# An antibody Fv against a cupin domain-containing protein

The starting design was an antibody Fv docked against the loops and short strands of a cupin domain-containing protein from Alphaproteobacteria.

Target: MNSSHPAGFAEAPAAAFRENGPATSPSAGTIVEGKRFRVRTLRLEPGEATMLETHLHRTEHWVVVEGTAKVTLGSQSRLVGEGEAALIPLGQRHRLENPGRMAVSLIAIETGPYLCDDDAFRHD

Starting design: VH: EVQLQQSGPELVKPGASVKMSCKASGYDITDSSMHWVKQKPGQGLEWIGYIVTKLDILKYNEKFKGKATLTSDKSSSTAYMELSSLTSEDSAVYYCARRNSLDYWGQGTLVTVSA VL: DIVMTQSPATLSVTPGDRVSLSCRASQSVKKYLHWYRQKSHESPRLLIKYTSKLESGIPSRFSGSGSGSDFTLSINSVEPEDVGVYYCQNNRSSPYTFGSGTKLEIK

Computed backbone of the complex, before any changes:
């Protein structure tokens, strides 16, 4: 959810994508941040997942770059593959998971008036 | 300016209950979580739990389930904590604090449990 | 429960010293770690959130670093107003436990 990484993924430090060992939370890097937006990379190793969360002050667009993610919105889940995207509406319970055997990488575009990690209401 | 104003000190007998308040100003309490933290005199900090009023989320440290009850009233911008079945182990200062990072703290409510 | 171990328990310093306070978690908290300072007879105050993000209004002499299970709060030039007890807190998983604190004193 937090942290940043430079733009131009091919040249990002390998540590940004390799240093996330077998943890239950994805690694993240910030590419660019403004007053009302933040663009981040997220990487999930096999079996990793975010917490089931809600945000009250931002929306997110997730674009999957590598692998296939399982995206939960409310009570519904779907697989989102390379080049596909998911919109995370304001106030919607959501979770990002990697149910596969390969790493998942995505770009998250966050917009809203409060982009701090404190805007994460954890349900689990 | 964000402020959290807590209710005054309480002197109570063992076995009783006490309900303290934390009034928020300078922001809408439905915009974030409210946490509660215990500090016995001269000791460290112990996390009790939090409430997110807008989402009906309640989370407790298992140690405090059955002891603490967290509620809030959106119309008065006030969060509450009730402590039940008080013993001397409950004598402490209790703080409310905003957000997951606890970025603003109330001044604390002293609870003294005395026979 | 994640146990947060702080060291040293007490640190006596001279104004102008550079100091580091250690916080170790019994299991990884990734970046979900916060630092607070509590002055005598006051409420705690947030200094650093999410390992390294300096809270608004906190002097730039404070910084945080680390990841996973080992974290450091640094003060690059201690001032007399920095006296107090410093606590780290796990914010990755409930219960969100605090460390036992490091008391910073001026000699």
């Amino acid at each position: 959810m937090n942290s940043s990484h430079p733009a131009g993924f091919a040249e990002a430090p390998a540590a940004a994508f390799r240093e996330n060992g077998p943890a239950t939370s994805p690694s993240a890097g910030t590419i660019v941040e403004g007053k009302r937006f933040r663009v981040r990379t997220l990487r999930l190793e096999p079996g990793e997942a975010t917490m089931l969360e809600t945000h009250l002050h931002r929306t997110e667009h997730w674009v999957v770059v590598e692998g296939t993610a399982k995206v939960t919105l409310g009570s519904q889940s779907r697989l989102v593959g390379e080049g596909e995207a998911a919109l995370i509406p304001l106030g919607q319970r959501h979770r990002l998971e990697n149910p596969g055997r390969m790493a998942v990488s995505l770009i998250a575009i966050e917009t809203g008036p409060y982009l701090c990690d404190d805007d994460a209401f954890r349900h689990d | 300016e964000v402020q959290l104003q807590q209710s005054g000190p309480e002197l109570v007998k063992p076995g009783a209950s006490v309900k303290m308040s934390c009034k928020a100003s300078g922001y809408d309490i439905t915009d974030s979580s409210m946490h509660w933290v215990k500090q016995k005199p001269g000791q460290g900090l112990e996390w009790i739990g939090y409430i997110v009023t807008k989402l009906d989320i309640l989370k407790y440290n298992e140690k405090f389930k059955g002891k603490a009850t967290l509620t809030s009233d959106k119309s008065s911008s006030t969060a509450y904590m009730e402590l039940s079945s008080l013993t001397s182990e409950d004598s402490a200062v209790y703080y409310c604090a905003r957000r997951n990072s606890l970025d603003y703290w109330g001044q604390g409510t002293l609870v003294t449990v005395s026979a | 429960d994640i146990v947060m171990t702080q060291s040293p328990a007490t640190l006596s310093v001279t104004p102008g010293d550079r100091v580091s306070l250690s916080c170790r978690a019994s299991q990884s908290v990734k970046k979900y770690l916060h630092w607070y300072r509590q002055k005598s007879h006051e409420s705690p105050r947030l200094l650093i959130k999410y390992t390294s993000k300096l809270e608004s209004g906190i002097p730039s002499r404070f910084s945080g670093s680390g990841s996973g299970s080992d974290f450091t709060l640094s003060i690059n030039s201690v001032e007399p107003e920095d006296v107090g007890v410093y606590y780290c807190q796990n914010n990755r998983s409930s219960p969100y436990t605090f460390g036992s604190g490091t008391k910073l004193e001026i000699k």

Numbering is sequential along each chain; binder residues are marked VH or VL, and all others are the target's. VH CDR3 met Tyr114, Asp118 and Ala120, while VH CDR1 and CDR2 covered Leu56, His57 and Phe121. VL reached Ala23 to Ser25, Asp117, Asp118 and Arg122. Every structure and every gain, loss or tie described here was computed, not measured.

## Around Asp118 and His57

The first design carried VL Y50L, replacing a tyrosine that lay against Asp117 and hydrogen-bonded to Asp118. The substitution enhanced predicted affinity. Leucine kept the Asp117 contact, VL Lys49 gained a hydrogen bond to Tyr114, and VH Ser33 and VH Tyr50 met Phe121. The smaller side chain may have let neighbors settle, outweighing the lost bond. This design became the parent sequence.

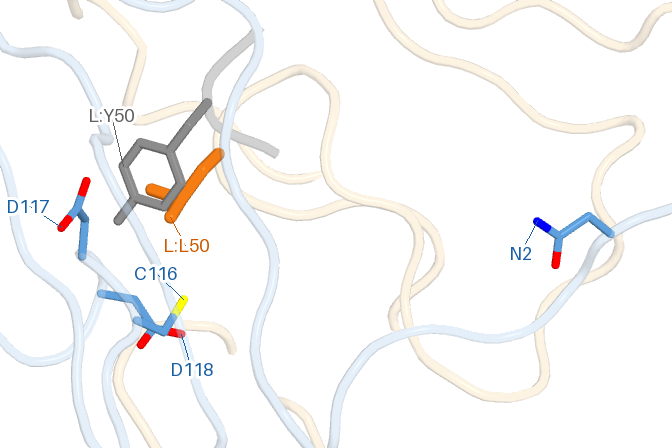
VL Y50L near Cys116, Asp117 and Asp118, with the old side chain gray, the new one orange and target residues blue. Only one of the repeated predictions is pictured each time, with dashes for its possible hydrogen bonds; the discussion ignores those that don't recur across predictions.

VH D31N was paired with VL Y32H. The aspartate rested on His57 and bonded to it through its backbone; the tyrosine grazed Arg122. The variant was predicted to bind about as tightly as the parent sequence. Asparagine preserved the backbone bond, which needs no particular side chain, and histidine only brushed Asp117 and Arg122.

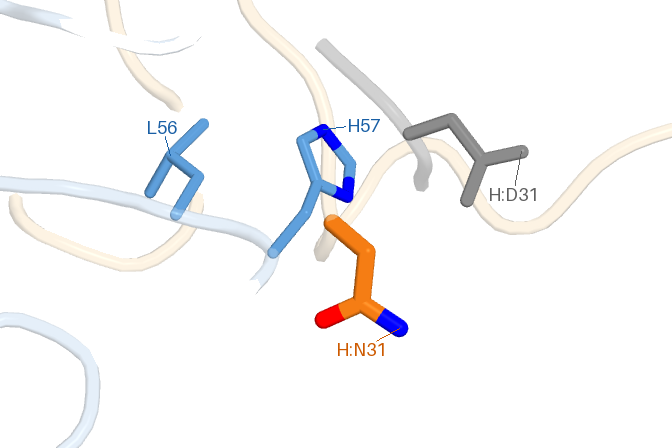
VH D31N beside Leu56 and His57.

## The VH loops and VL CDR1 and CDR3

VH L55Q altered a leucine lying against Leu56 and Gly91, and VL Y32D the tyrosine grazing Arg122. When these changes were modeled, the complex was severely destabilized. No reliable binding arrangement emerged. Glutamine may have suited the nonpolar patch poorly, or aspartate may have been repelled by Asp117.

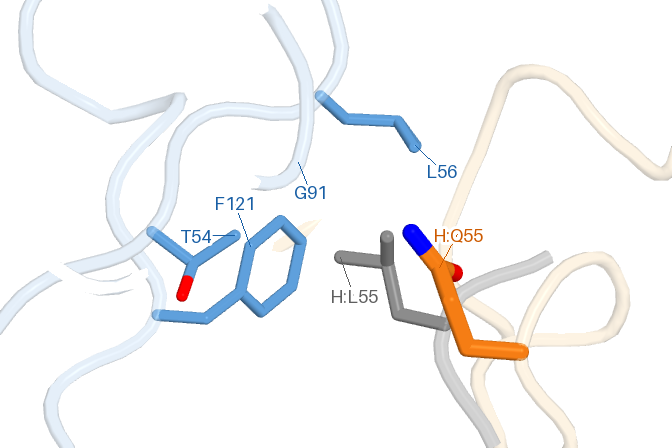
VH L55Q, laid onto the parent pose, with Thr54, Leu56, Gly91 and Phe121.

Next came VH S101W and VL R92T. The serine nestled against Asp118 and hydrogen-bonded to it; the arginine's backbone bonded to Arg122. With both changes, the complex was predicted to form far less readily. Its geometry was left uncertain. Tryptophan plausibly crowded a site suited to a small hydroxyl group, although neither change was tested alone.

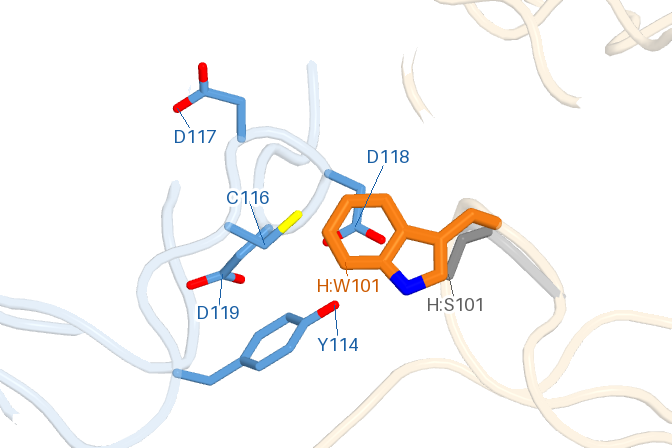
VH S101W, laid onto the parent pose, with Tyr114 and Cys116 to Asp119.

VH S33Q and VH R99K replaced residues resting on Phe121 and Tyr114, respectively. According to the prediction, they made the binder much worse at holding the target. The Fv could not be placed with confidence. Glutamine may have been too long, and lysine lacks the flat guanidinium group that can lie against a ring.

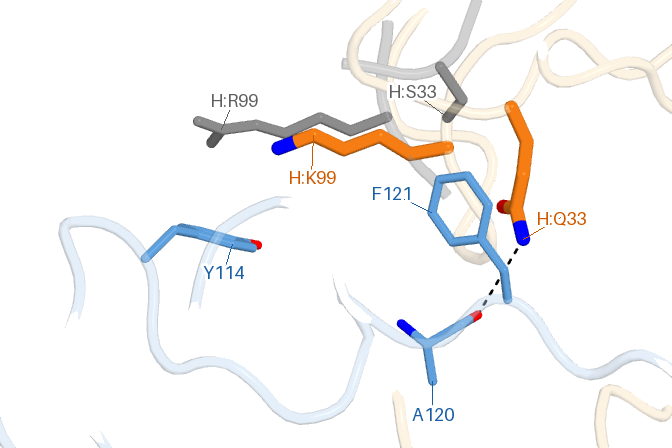
VH S33Q and VH R99K with Tyr114, Ala120 and Phe121.

VH D31K reversed the charge beside His57, while VL K30G removed a side chain that touched and hydrogen-bonded to Ser25. If these changes were made, binding would be expected to stay much the same. Lysine kept the backbone bond to His57, and glycine made no lasting contact. VL Lys53 gained contact with Cys116 as VH Lys54 left Leu56. Neither original side chain seemed essential.

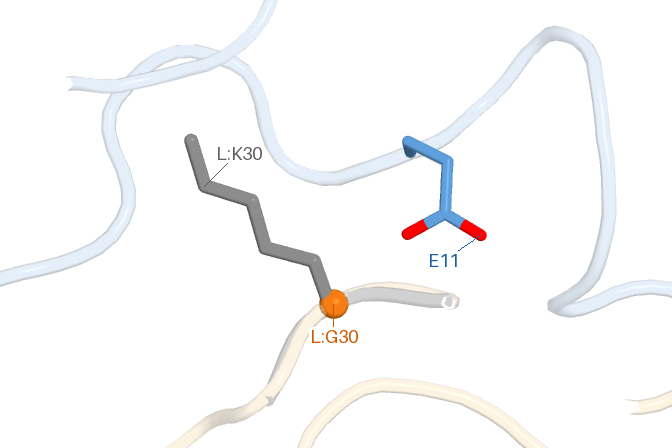
VL K30G, with the old binder laid onto the new pose and Glu11 drawn.

VH T30L was combined with VH Y50R. The threonine skimmed Leu56, and the tyrosine lay on Phe121. The substitutions sharply reduced predicted affinity. No dependable pose was found. A long, charged side chain near Phe121 and Arg122 could have been unfavorable, though the added leucine might also have contributed.

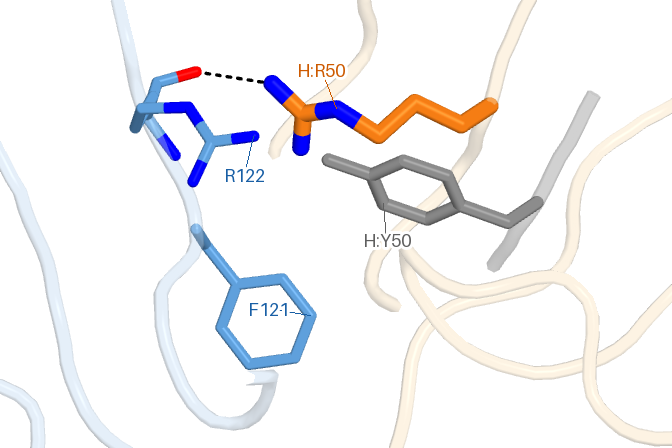
VH Y50R beside Phe121 and Arg122.

## The edges of the site

VH I57L altered a residue just within reach of His123, and VL K30H replaced the lysine bonded to Ser25. The variant was predicted to bind more tightly than the parent sequence. Leucine settled against His123 and histidine against Thr24 and Ser25. VH Leu55 regained Phe121 and VH Lys59 bonded to the Arg122 backbone, although VL Lys49 lost a salt bridge to Asp118 and VL Arg92 its bond to Arg122. Closer packing at these edges probably helped, and both changes were carried forward.

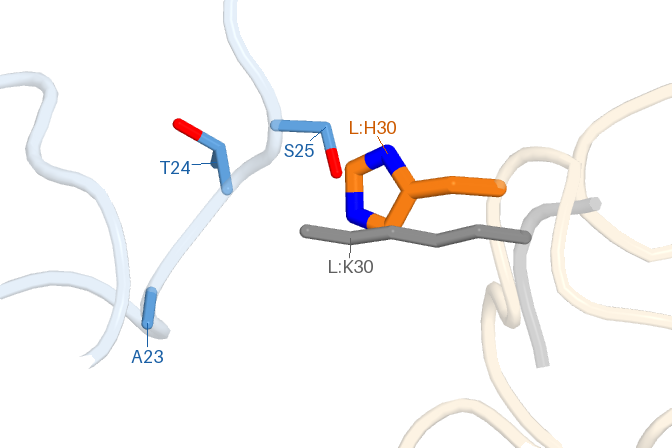
VL K30H with Ala23, Thr24 and Ser25.

VH L55F and VH L57T replaced one leucine covering Thr54, Leu56 and Phe121 and another touching His123. When they were modeled, the complex was destabilized. Phenylalanine lay against Leu56, Leu90 and Gly91, while threonine made no stable contact. Despite gains elsewhere, the hydrogen bonds from VH Lys59 to Arg122 and VH Arg99 to Tyr114 disappeared. The leucines apparently fitted this surface better.

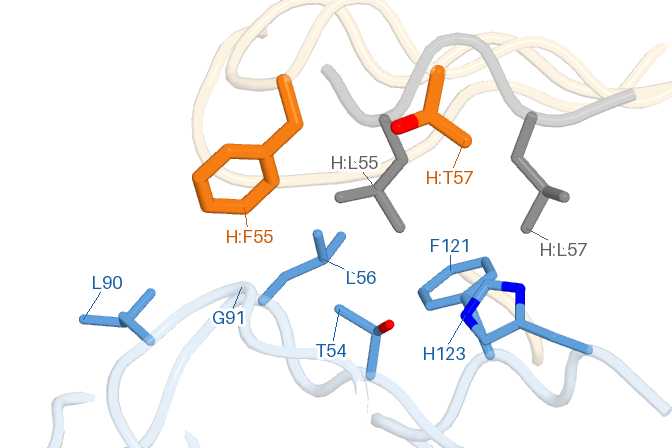
VH L55F and VH L57T with Thr54, Leu56, Leu90, Gly91, Phe121 and His123.

VH D31A shortened the residue on His57, and VL H30T replaced the histidine on Thr24 and Ser25. Upon these changes, the modeled complex formed about as readily. Alanine retained the backbone bond, and threonine just reached Thr24. The tolerance suggested that the histidine's packing was dispensable.

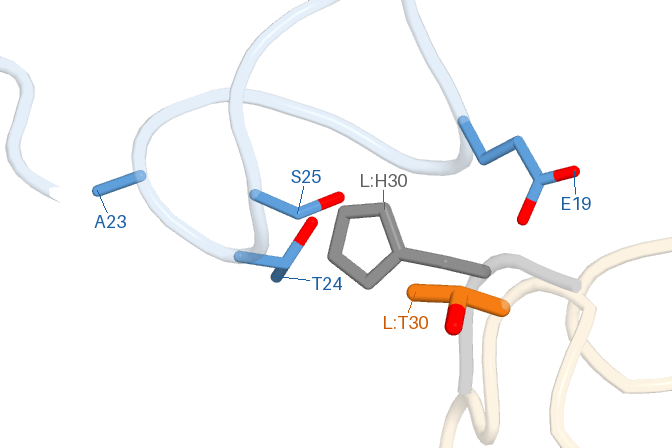
VL H30T with Glu19, Ala23, Thr24 and Ser25.

VH S32G and VL N91D altered residues in slight contact with Leu56 and Arg122, respectively. According to the prediction, the binder was no better or worse at holding the target. Glycine skimmed Leu56 and Phe121, and VH Tyr50 lost Phe121. The aspartate bonded to Arg122 through its backbone without forming a salt bridge, perhaps explaining why the charge brought no evident benefit.

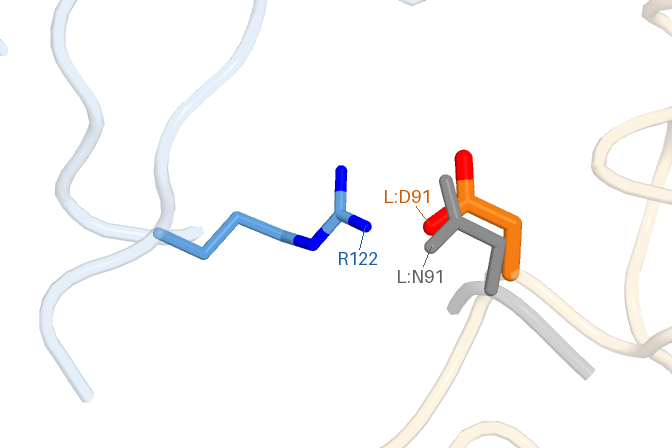
VL N91D beside Arg122.

## VH Asn100 and the surface around Phe121

VH N100R was paired with the framework change VL K49R. The asparagine hydrogen-bonded to the backbones of Asp118 and Ala120 and touched Phe121; the lysine bonded to Tyr114 and touched Cys116. If these changes were made, binding would be expected to suffer badly. The prediction yielded no credible arrangement. Despite the acidic surroundings, arginine may have been too large to replace the compact amide.

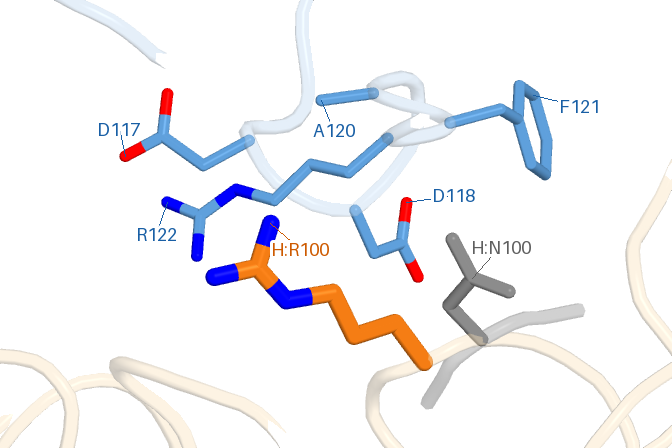
VH N100R with Asp117, Asp118, Ala120, Phe121 and Arg122.

VH N100L replaced the same asparagine, alongside VL R92V, where arginine lightly touched Thr24, Met51 and Arg122. The substitutions reduced predicted affinity. Leucine kept only the Phe121 contact, valine grazed Arg122, and VH Lys59 lost its bond to Arg122. Leucine approximates asparagine's shape, but its side chain cannot hydrogen-bond, a likely cause of the decline.

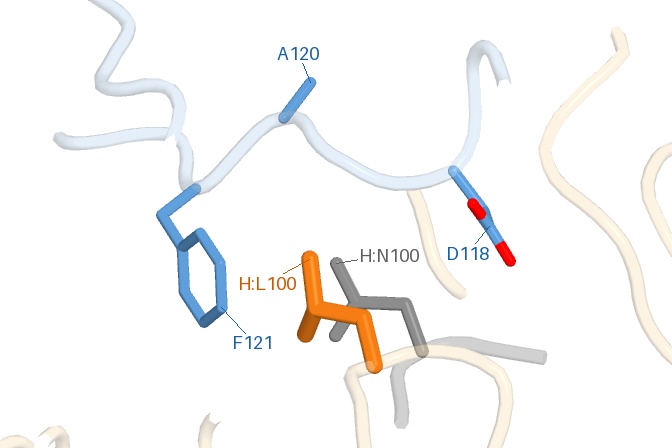
VH N100L with Asp118, Ala120 and Phe121.

VH D31A returned with VH Y50T, replacing the aspartate on His57 and the tyrosine on Phe121. The variant was predicted to bind far more tightly than the parent sequence. The Fv shifted: alanine met Pro113, threonine lay on Phe121, and VH Ser32 took over the backbone bond to His57. VH Val52 gained Leu56 and VH Lys54 gained Leu90, while VH Ser33 and VH Leu55 left Phe121. Since VH D31A had appeared in a neutral pair, removing the bulky tyrosine may have enabled the shift, but that change was not isolated. Both changes were retained.

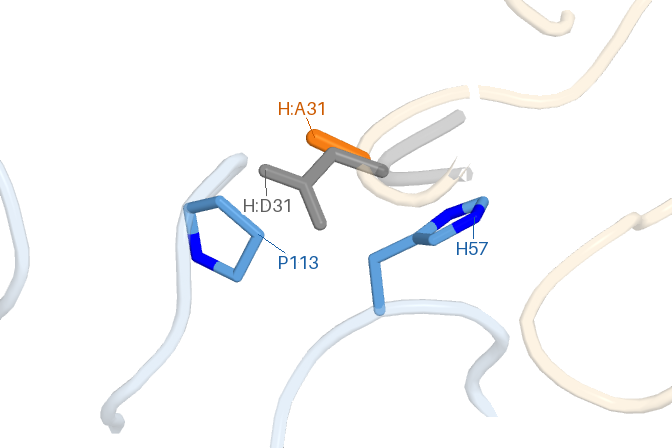
VH D31A with His57 and Pro113, the old binder laid onto the new pose.

VH T30V altered a threonine grazing His57, and VH N100Q lengthened the asparagine bonded to Asp118 and Ala120. When they were modeled, the complex was destabilized. Valine made no persistent contact. Glutamine touched Leu56, Asp118 and Phe121 and kept the Ala120 bond, but lost the bonds to Asp118. New hydrogen bonds formed to His57 and Tyr114, while VH Ala31 left Pro113 and VH Val52 left Phe121. The longer amide probably disturbed a closely spaced fit.

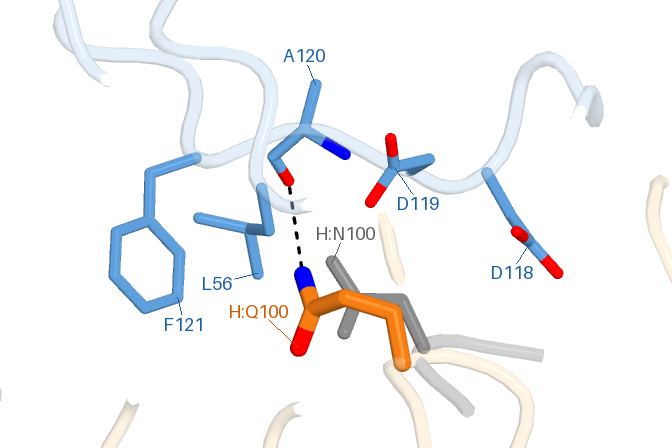
VH N100Q with Leu56 and Asp118 to Phe121.

## What the target asked of a binder

The best design carried VH D31A, Y50T and I57L with VL K30H and Y50L. Its interface was confidently modeled, and its predicted binding far exceeded that of the starting design.

Final design: VH: EVQLQQSGPELVKPGASVKMSCKASGYDITASSMHWVKQKPGQGLEWIGTIVTKLDLLKYNEKFKGKATLTSDKSSSTAYMELSSLTSEDSAVYYCARRNSLDYWGQGTLVTVSA VL: DIVMTQSPATLSVTPGDRVSLSCRASQSVHKYLHWYRQKSHESPRLLIKLTSKLESGIPSRFSGSGSGSDFTLSINSVEPEDVGVYYCQNNRSSPYTFGSGTKLEIK

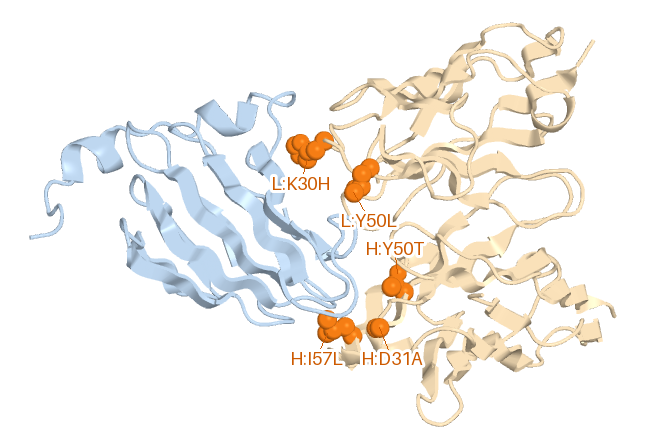
The final complex, with the target pale blue, the binder pale orange and changed side chains as orange spheres.

The predictions favored compact polar residues at Asp118 and Ala120, supplied by VH Asn100 and VH Ser101, with VH Arg99 against Tyr114. Beside them, VL Leu50 lay on Asp117 and Asp118, and VL Lys31 formed a salt bridge with Asp117. The surface around Leu56, Leu90 and Phe121 suited modest, uncharged side chains: VH Thr50, VH Val52 and VH Leu55. His57 and Arg122 were hydrogen-bonded through the binder's backbone, and VH 31 and VL 30 tolerated varied side chains.

The predictions disfavored a longer or nonpolar residue at VH 100, bulk at VH 101, arginine at VH 50, and glutamine or phenylalanine at VH 55, although each warning rested on paired changes.